Designing a minibinder for salutaridine reductase

Salutaridine reductase is a plant enzyme of the morphine biosynthesis pathway.

Target sequence: MPETCPNTVTKRRCAVVTGGNKGIGFEICKQLSSNGIMVVLTCRDVTKGHEAVEKLKNSNHENVVFHQLDVTDPIATMSSLADFIKTHFGKLDILVNNAGVAGFSVDADRFKAMISDIGEDSEELVKIYEKPEAQELMSETYELAEECLKINYNGVKSVTEVLIPLLQLSDSPRIVNVSSSTGSLKYVSNETALEILGDGDALTEERIDMVVNMLLKDFKENLIETNGWPSFGAAYTTSKACLNAYTRVLANKIPKFQVNCVCPGLVKTEMNYGIGNYTAEEGAEHVVRIALFPDDGPSGFFYDCSELSAF

The site combines a helical face running from Ala108 to Tyr129, a loop from Gly100 to Asp107, and surfaces around Thr182, Phe232 and Ile275. The binder has 73 residues and meets it with two helices and two strands.

Starting binder, the first lead: MTITVRRRRRDKNDEERKEENEKIARIAMKLLRLLLENGDGGPRALFMIYFILAMLEVLNDDDDDDVDVDVSV

The predicted pose of the binder on its target:
Amino acid sequence: MPETCPNTVTKRRCAVVTGGNKGIGFEICKQLSSNGIMVVLTCRDVTKGHEAVEKLKNSNHENVVFHQLDVTDPIATMSSLADFIKTHFGKLDILVNNAGVAGFSVDADRFKAMISDIGEDSEELVKIYEKPEAQELMSETYELAEECLKINYNGVKSVTEVLIPLLQLSDSPRIVNVSSSTGSLKYVSNETALEILGDGDALTEERIDMVVNMLLKDFKENLIETNGWPSFGAAYTTSKACLNAYTRVLANKIPKFQVNCVCPGLVKTEMNYGIGNYTAEEGAEHVVRIALFPDDGPSGFFYDCSELSAF
Amino acid sequence: MTITVRRRRRDKNDEERKEENEKIARIAMKLLRLLLENGDGGPRALFMIYFILAMLEVLNDDDDDDVDVDVSV
Repeated sequence: MPETCPNTVTKRRCAVVTGGNKGIGFEICKQLSSNGIMVVLTCRDVTKGHEAVEKLKNSNHENVVFHQLDVTDPIATMSSLADFIKTHFGKLDILVNNAGVAGFSVDADRFKAMISDIGEDSEELVKIYEKPEAQELMSETYELAEECLKINYNGVKSVTEVLIPLLQLSDSPRIVNVSSSTGSLKYVSNETALEILGDGDALTEERIDMVVNMLLKDFKENLIETNGWPSFGAAYTTSKACLNAYTRVLANKIPKFQVNCVCPGLVKTEMNYGIGNYTAEEGAEHVVRIALFPDDGPSGFFYDCSELSAF
Repeated sequence: MTITVRRRRRDKNDEERKEENEKIARIAMKLLRLLLENGDGGPRALFMIYFILAMLEVLNDDDDDDVDVDVSV
């Protein structure tokens, strides 16, 4: 084989994956590495991050390094990450924003007891949304909602802004935002939020921020149902709807980039008894496919698994 | 996505826990099939999605006390 020339050596692509130590994020890192991409696996927990990279190297995925990133800390770990990438790789080609939290908690023992009492009767199961106990055992506090928006929306915006200068140096820069079908506009039932997020021509980061602030205020004042938000899951749904809106704003703002969002689907694991539509590998494929679109590929879209979908 | 699970009240032995989890897993699979067959994207469907996610997280929590588990949608 001929010796590499300077241009060939400088064309290796570099990716950052947030929340890369577990779940779909880990599998995304694996698949990008298998495609010859140098992967910066990031997560908040230093120990778990090093363990994740060790696992990948032990399975012959050598193009992976760890760097700590707390998406809620825009100064410390984000600046260090940007400096690390600049120093070691000189550019960034792919950013996968995968880190996220659900914004609710579950009382496991009482939840299991309720489910066991209902049993397998299809008619009773489809009515479970009518049971007051169901919502009481799945708790949504202001503090959990605040964290959800901070990680799923504000954190993505902060990481992306810090890394944009490095992405500008790529020949073909890509941002993939891991979102959810539960963030569809059809679930944005607050009328003002729907007007803002649904009007792509008028959409700006400032207007998206208004939606976030409206939701958090209504959580704090116990006005979620009163003001027409989803009665459960409003924080996560709104965080992903805002992420989808940010995807559209950014795609329009920076035509050089491909900026897309994707729902990876309901991913099954051995720990959840095989419940789900997709394996972790298949879920990650939905994300990686978008990260690896051709250079003239689409930008500003939402994909539901492998299918282009409406917002 | 990481769901927070509270676990301090679990007192059951391992065999009872396994049987309960297997029952809950069958119920979750039935709910998922019902959602896929009849889902129309309304508020009821949204609640059912979150309910299934809670069931899956509760199952994962029982299998490992200290492991962070991520469920993707």

All structures and binding outcomes here are computed, and none is measured. Edited residues belong to the binder, and the partners they touch belong to the target.

1. Met1, in the first strand, rests on Ala102 and Tyr236, while Asn21, in the first helix, hydrogen-bonds to Lys112 and touches Tyr273. Is M1V/N21L worth synthesizing for tighter binding? Result: No, it is predicted to bind worse. The binder shifts. Val1 keeps both partners and adds Val101, but Leu21 only grazes Lys112. Losing the hydrogen bond may be the cost, though neither edit is tested alone.

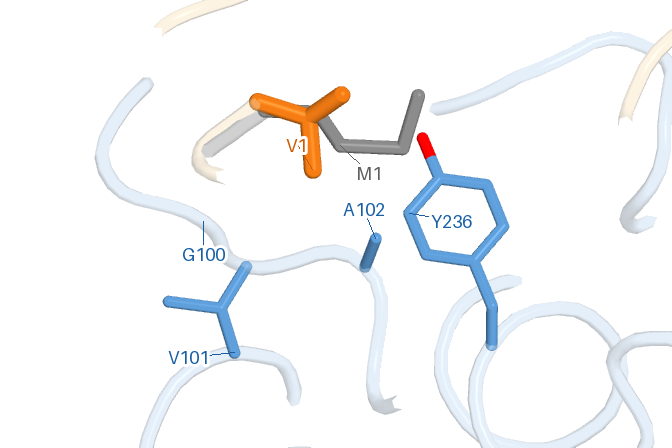
M1V beside target Val101, Ala102 and Tyr236, with the old side chain gray, the new one orange and target residues blue. These views use one predicted model apiece and draw its polar contacts as dashes; only those that persist from model to model count as bonds in the text.

2. Ser72, near the binder's end, touches Ile24 and pairs its backbone with Val267. What is the likely effect of S72N? Result: No real change in binding is expected, so the current lead stays. The binder shifts, and Asn72 keeps those contacts and adds Thr269. Backbone pairing probably matters more here than the side chain.

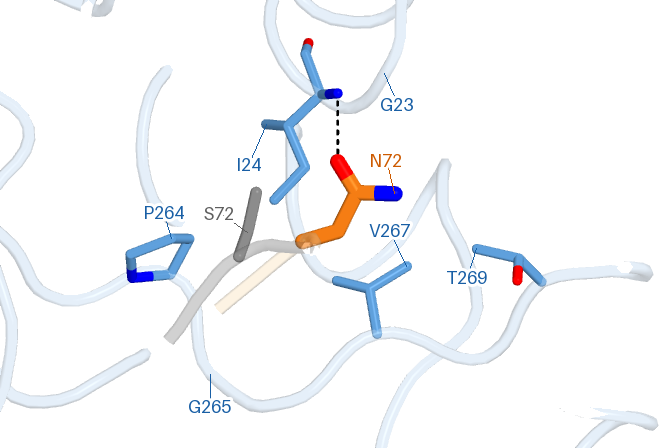
S72N near target Ile24, Val267 and Thr269.

3. In the second helix, Leu46 lies against Tyr187 and Pro230, Tyr50 contacts Phe104 and Phe232 and hydrogen-bonds to Thr182 and Thr237, and Phe51 sits among Phe111, Ile115 and Met138. Terminal Val73 makes only glancing contacts. Would L46W/Y50S/F51R/V73S hurt binding? Result: Yes, it is predicted to hurt badly. No reliable bound structure emerges. Removing two aromatic rings and putting a charge among nonpolar residues could explain this, but the edits cannot be separated.

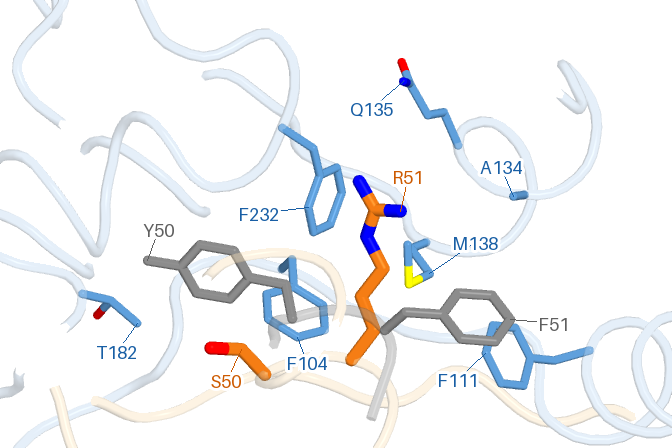
F51R and Y50S laid onto the earlier pose, near target Phe104, Phe111, Met138 and Phe232.

4. Ala54, in the second helix, lies against Phe111 and Met138. Does A54F improve affinity? Result: No, predicted affinity drops sharply. The variant cannot be placed on the target with confidence. A phenyl ring probably needs more room than this spot offers.

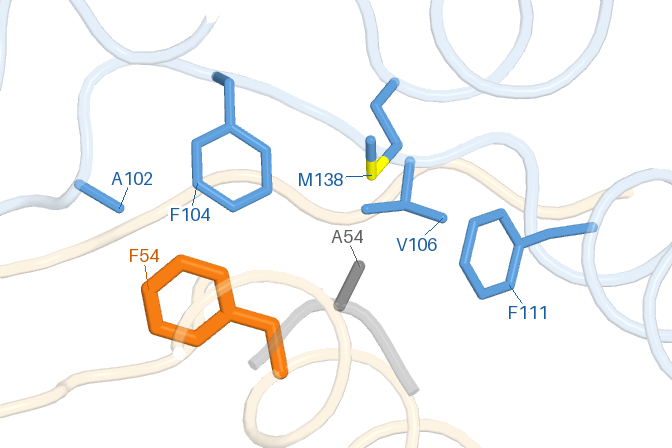
A54F laid onto the earlier pose, near target Phe111 and Met138.

5. Met29, in the first helix, touches Ile275, and Pro43, at the start of the second, has no consistent partner. Is M29R/P43L worth making? Result: Yes, tighter binding is predicted, and it becomes the current lead. In a shifted pose, Arg29 lies along Asn272, Tyr273 and Ile275, and Leu43 settles against Thr182, Tyr187 and Pro230. The binder's Arg6 also gains a salt bridge to Asp107. Either edit could help by covering more target surface.

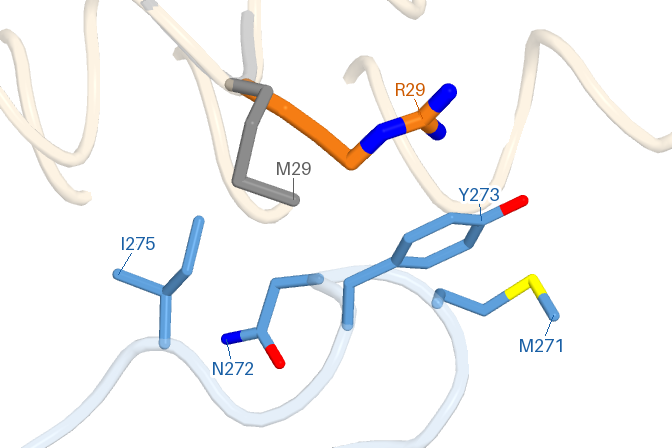
M29R near target Asn272, Tyr273 and Ile275, with the old binder laid onto the new pose.

6. Leu59, at the end of the second helix, now rests on Lys112. What is L59H likely to do? Result: A loss in binding is expected, so the edit is dropped. His59 leaves Lys112 and merely brushes Met271. Leucine probably suits the lysine's hydrocarbon stem better than a polar ring does.

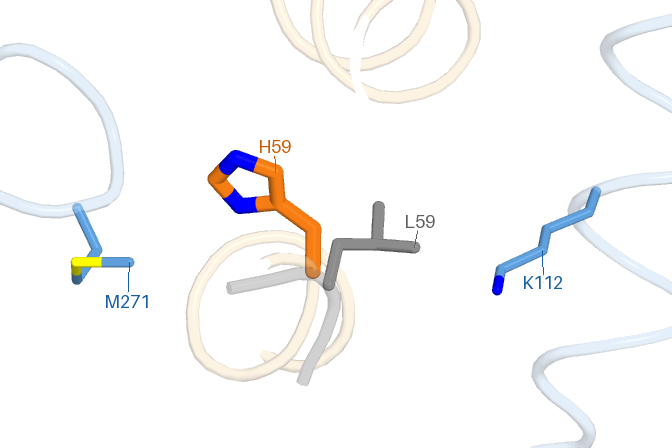
L59H with target Lys112 and Met271.

7. Ile3, in the first strand, contacts Ala102 and Phe104, and the binder's Ile24, in the first helix, contacts Lys112 and Ile115. Would I3S/I24W hurt binding? Result: Yes, it is predicted to hurt. Trp24 adds Phe111, but Ser3 has no lasting partner, and the binder's Thr2 loses its backbone bond to Ala102. A loosened strand may be responsible, although the bulky tryptophan could also contribute.

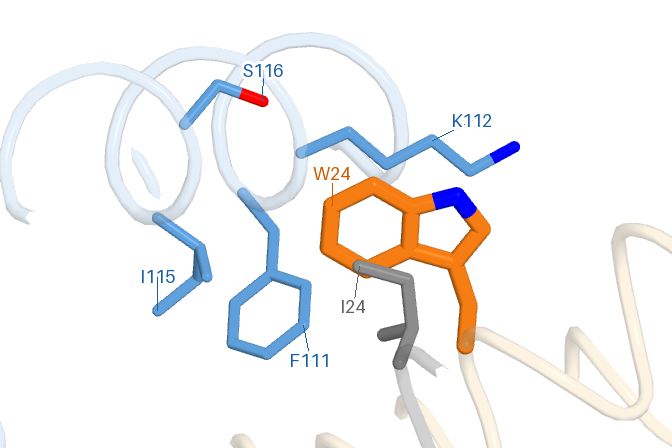
I24W beside target Phe111, Lys112 and Ile115.

8. Arg6, just past the first strand, bonds to Ser105 and Asp107 and pairs its backbone with Val106 and Ala108. Leu31, in the first helix, touches Leu125 and Ile128. Between the helices, the backbone of Gly41 bonds to Tyr187. Nearby Arg44 lies on Tyr129 and Phe232 and hydrogen-bonds to Tyr129, Gln135 and Ser231. Does R6K/L31A/G41D/R44K improve affinity? Result: Yes, predicted affinity improves, making this the current lead. Asp41 keeps the backbone bond and adds a salt bridge to Lys186. Both lysines give up the arginines' side-chain bonds, and Ala31 retains only Leu125. The binder's Asp40 gains a hydrogen bond to Tyr129. The new charge pair is a plausible benefit, but it is not isolated.

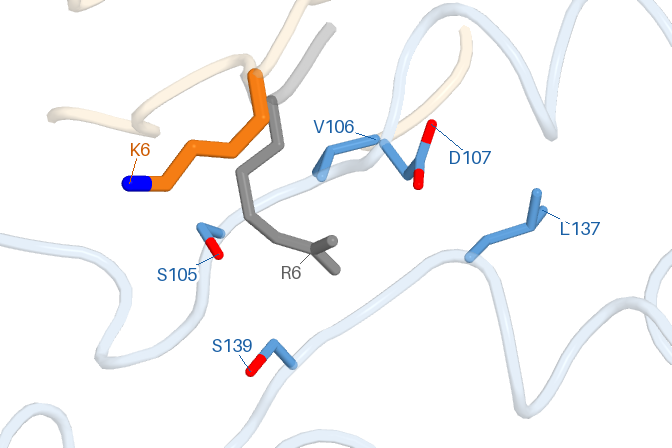
R6K beside target Ser105, Val106 and Asp107.

9. Leu59 still rests on Lys112. Is L59S worth synthesizing? Result: No, its predicted binding is weaker. Ser59 loses Lys112 and hardly reaches Met271. Two polar replacements of different sizes have now lost the same contact, suggesting that leucine's nonpolar surface is what helps.

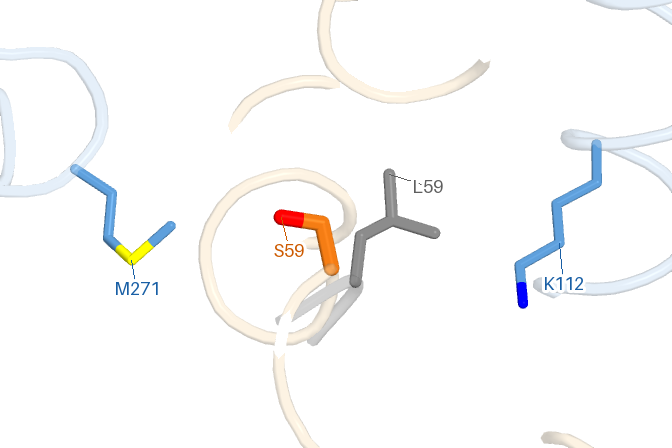
L59S with target Lys112 and Met271.

10. Ile3 contacts Ala102 and Phe104, Asn21 bonds to Lys112, Asp40 bonds to Tyr129, and Asp41 engages Lys186 and Tyr187. What is the likely effect of I3K/N21H/D40A/D41G? Result: A large loss in binding is predicted. The pose moves, His21 only skims Lys112, and the other three lose steady contact. The binder's Thr2 also loses its backbone bond to Gly100. Several anchors disappearing together probably explains the size of the drop.

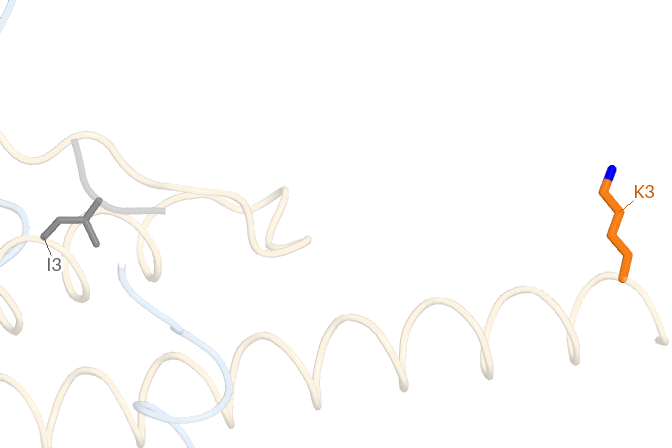
I3K, with the old binder laid onto the new pose and no target residue close enough to draw.

11. Arg33, in the first helix, touches Ile275. Would R33E hurt binding? Result: No, it is expected to have no real effect, and the current lead stands. Glu33 still touches Ile275, so this contact appears indifferent to the sign of the charge.

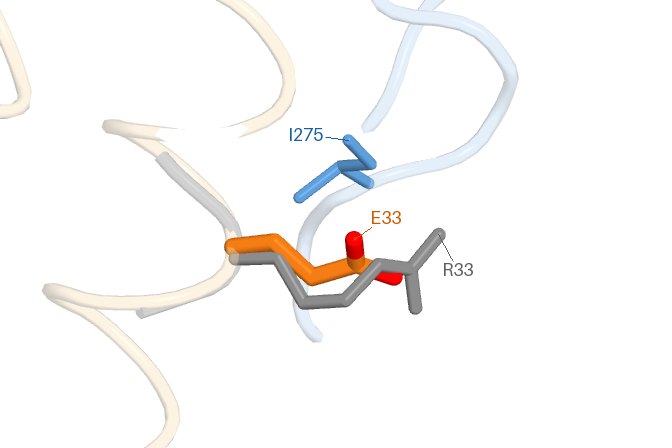
R33E beside target Ile275.

12. In the first helix, Ile27 contacts Ile115, Gly119, Glu120 and Leu125, and Asn38 touches Val126. Does I27L/N38S improve affinity? Result: No, predicted affinity holds steady, and neither edit is kept. Leu27 loses Leu125 and Ser38 draws back from Val126. A new salt bridge from the binder's Lys30 to Glu120 may offset these losses.

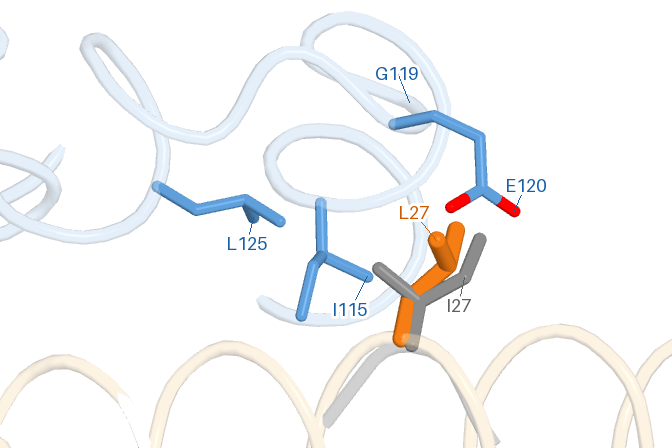
I27L among target Ile115, Gly119, Glu120 and Leu125.

13. In the current lead, Phe51 lies among Phe104, Val106, Leu137, Met138 and Phe232. Is F51I worth making for tighter binding? Result: Yes, a gain is predicted, and it becomes the current lead. Ile51 keeps Val106 and Met138, picks up Phe111 and loses the others. The contacts alone do not explain the gain, though a smaller nonpolar side chain may fit more comfortably.

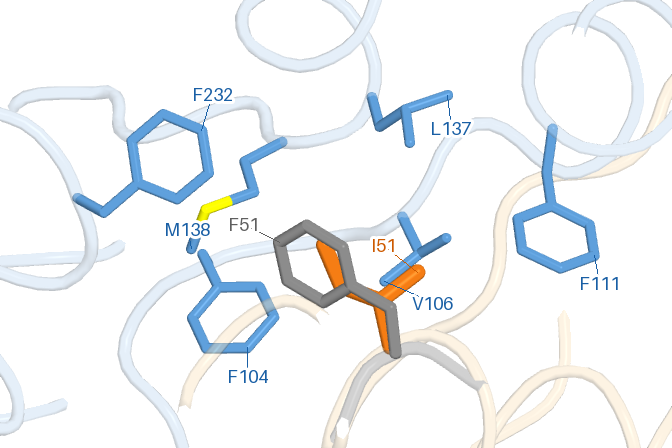
F51I among target Phe104, Val106, Phe111, Met138 and Phe232.

14. Arg29 lies on Tyr273 and Ile275, and Lys44 on Tyr129 and Phe232. Glu57, in the second helix, bonds to Thr269 and touches Met271, while Val73 grazes Ser180 and its surroundings. What is R29M/K44R/E57Q/V73A likely to do? Result: Modelled binding shows no real change, so the current lead stays. Met29 keeps both partners, Arg44 regains bonds to Tyr129 and Gln135, Gln57 loses Thr269, and the backbone of Ala73 bonds to Ser180. Gains and losses may cancel.

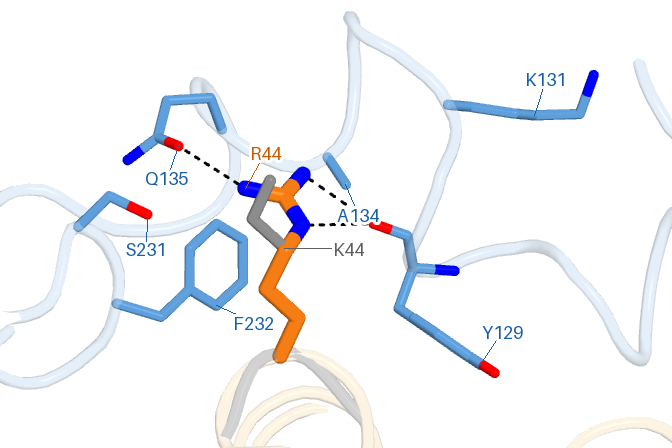
K44R near target Tyr129, Gln135 and Phe232.

The best design comes from round 13 and carries R6K/M29R/L31A/G41D/P43L/R44K/F51I. It is predicted to bind far better than the starting binder, with a confidently modelled interface.

Final sequence: MTITVKRRRRDKNDEERKEENEKIARIARKALRLLLENGDDGLKALFMIYIILAMLEVLNDDDDDDVDVDVSV

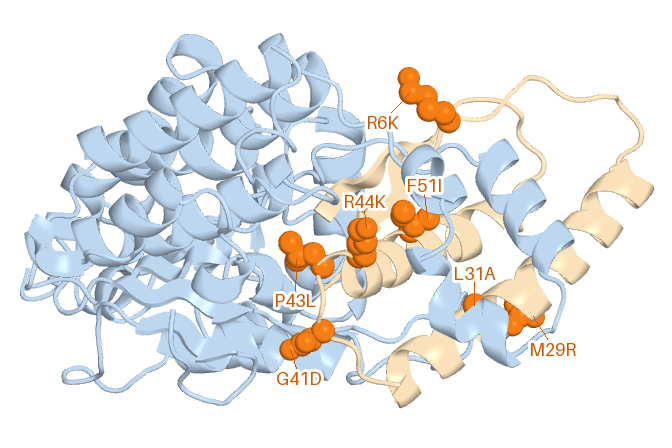
The final complex, with the target pale blue, the binder pale orange and side chains that differ from the start as orange spheres.

The predictions favor a nonpolar center on the binder's second helix, with isoleucine at 51 against target Val106, Phe111 and Met138, a small residue at 54, and leucine at 59 against target Lys112. Evidence from combined edits also supports binder Leu43 against target Tyr187 and Pro230, and binder Ile3 beside target Phe104, where the first strand pairs with the target's backbone. At the edges, it supports binder Asn21, Asp40 and Asp41 bonding to target Lys112, Tyr129 and Lys186, respectively. Binder positions 33 and 72 tolerate the changes tried. The predictions argue against bulk at 54 and polar residues at 59 and, less certainly, against polar residues at 3 or a charge at 51.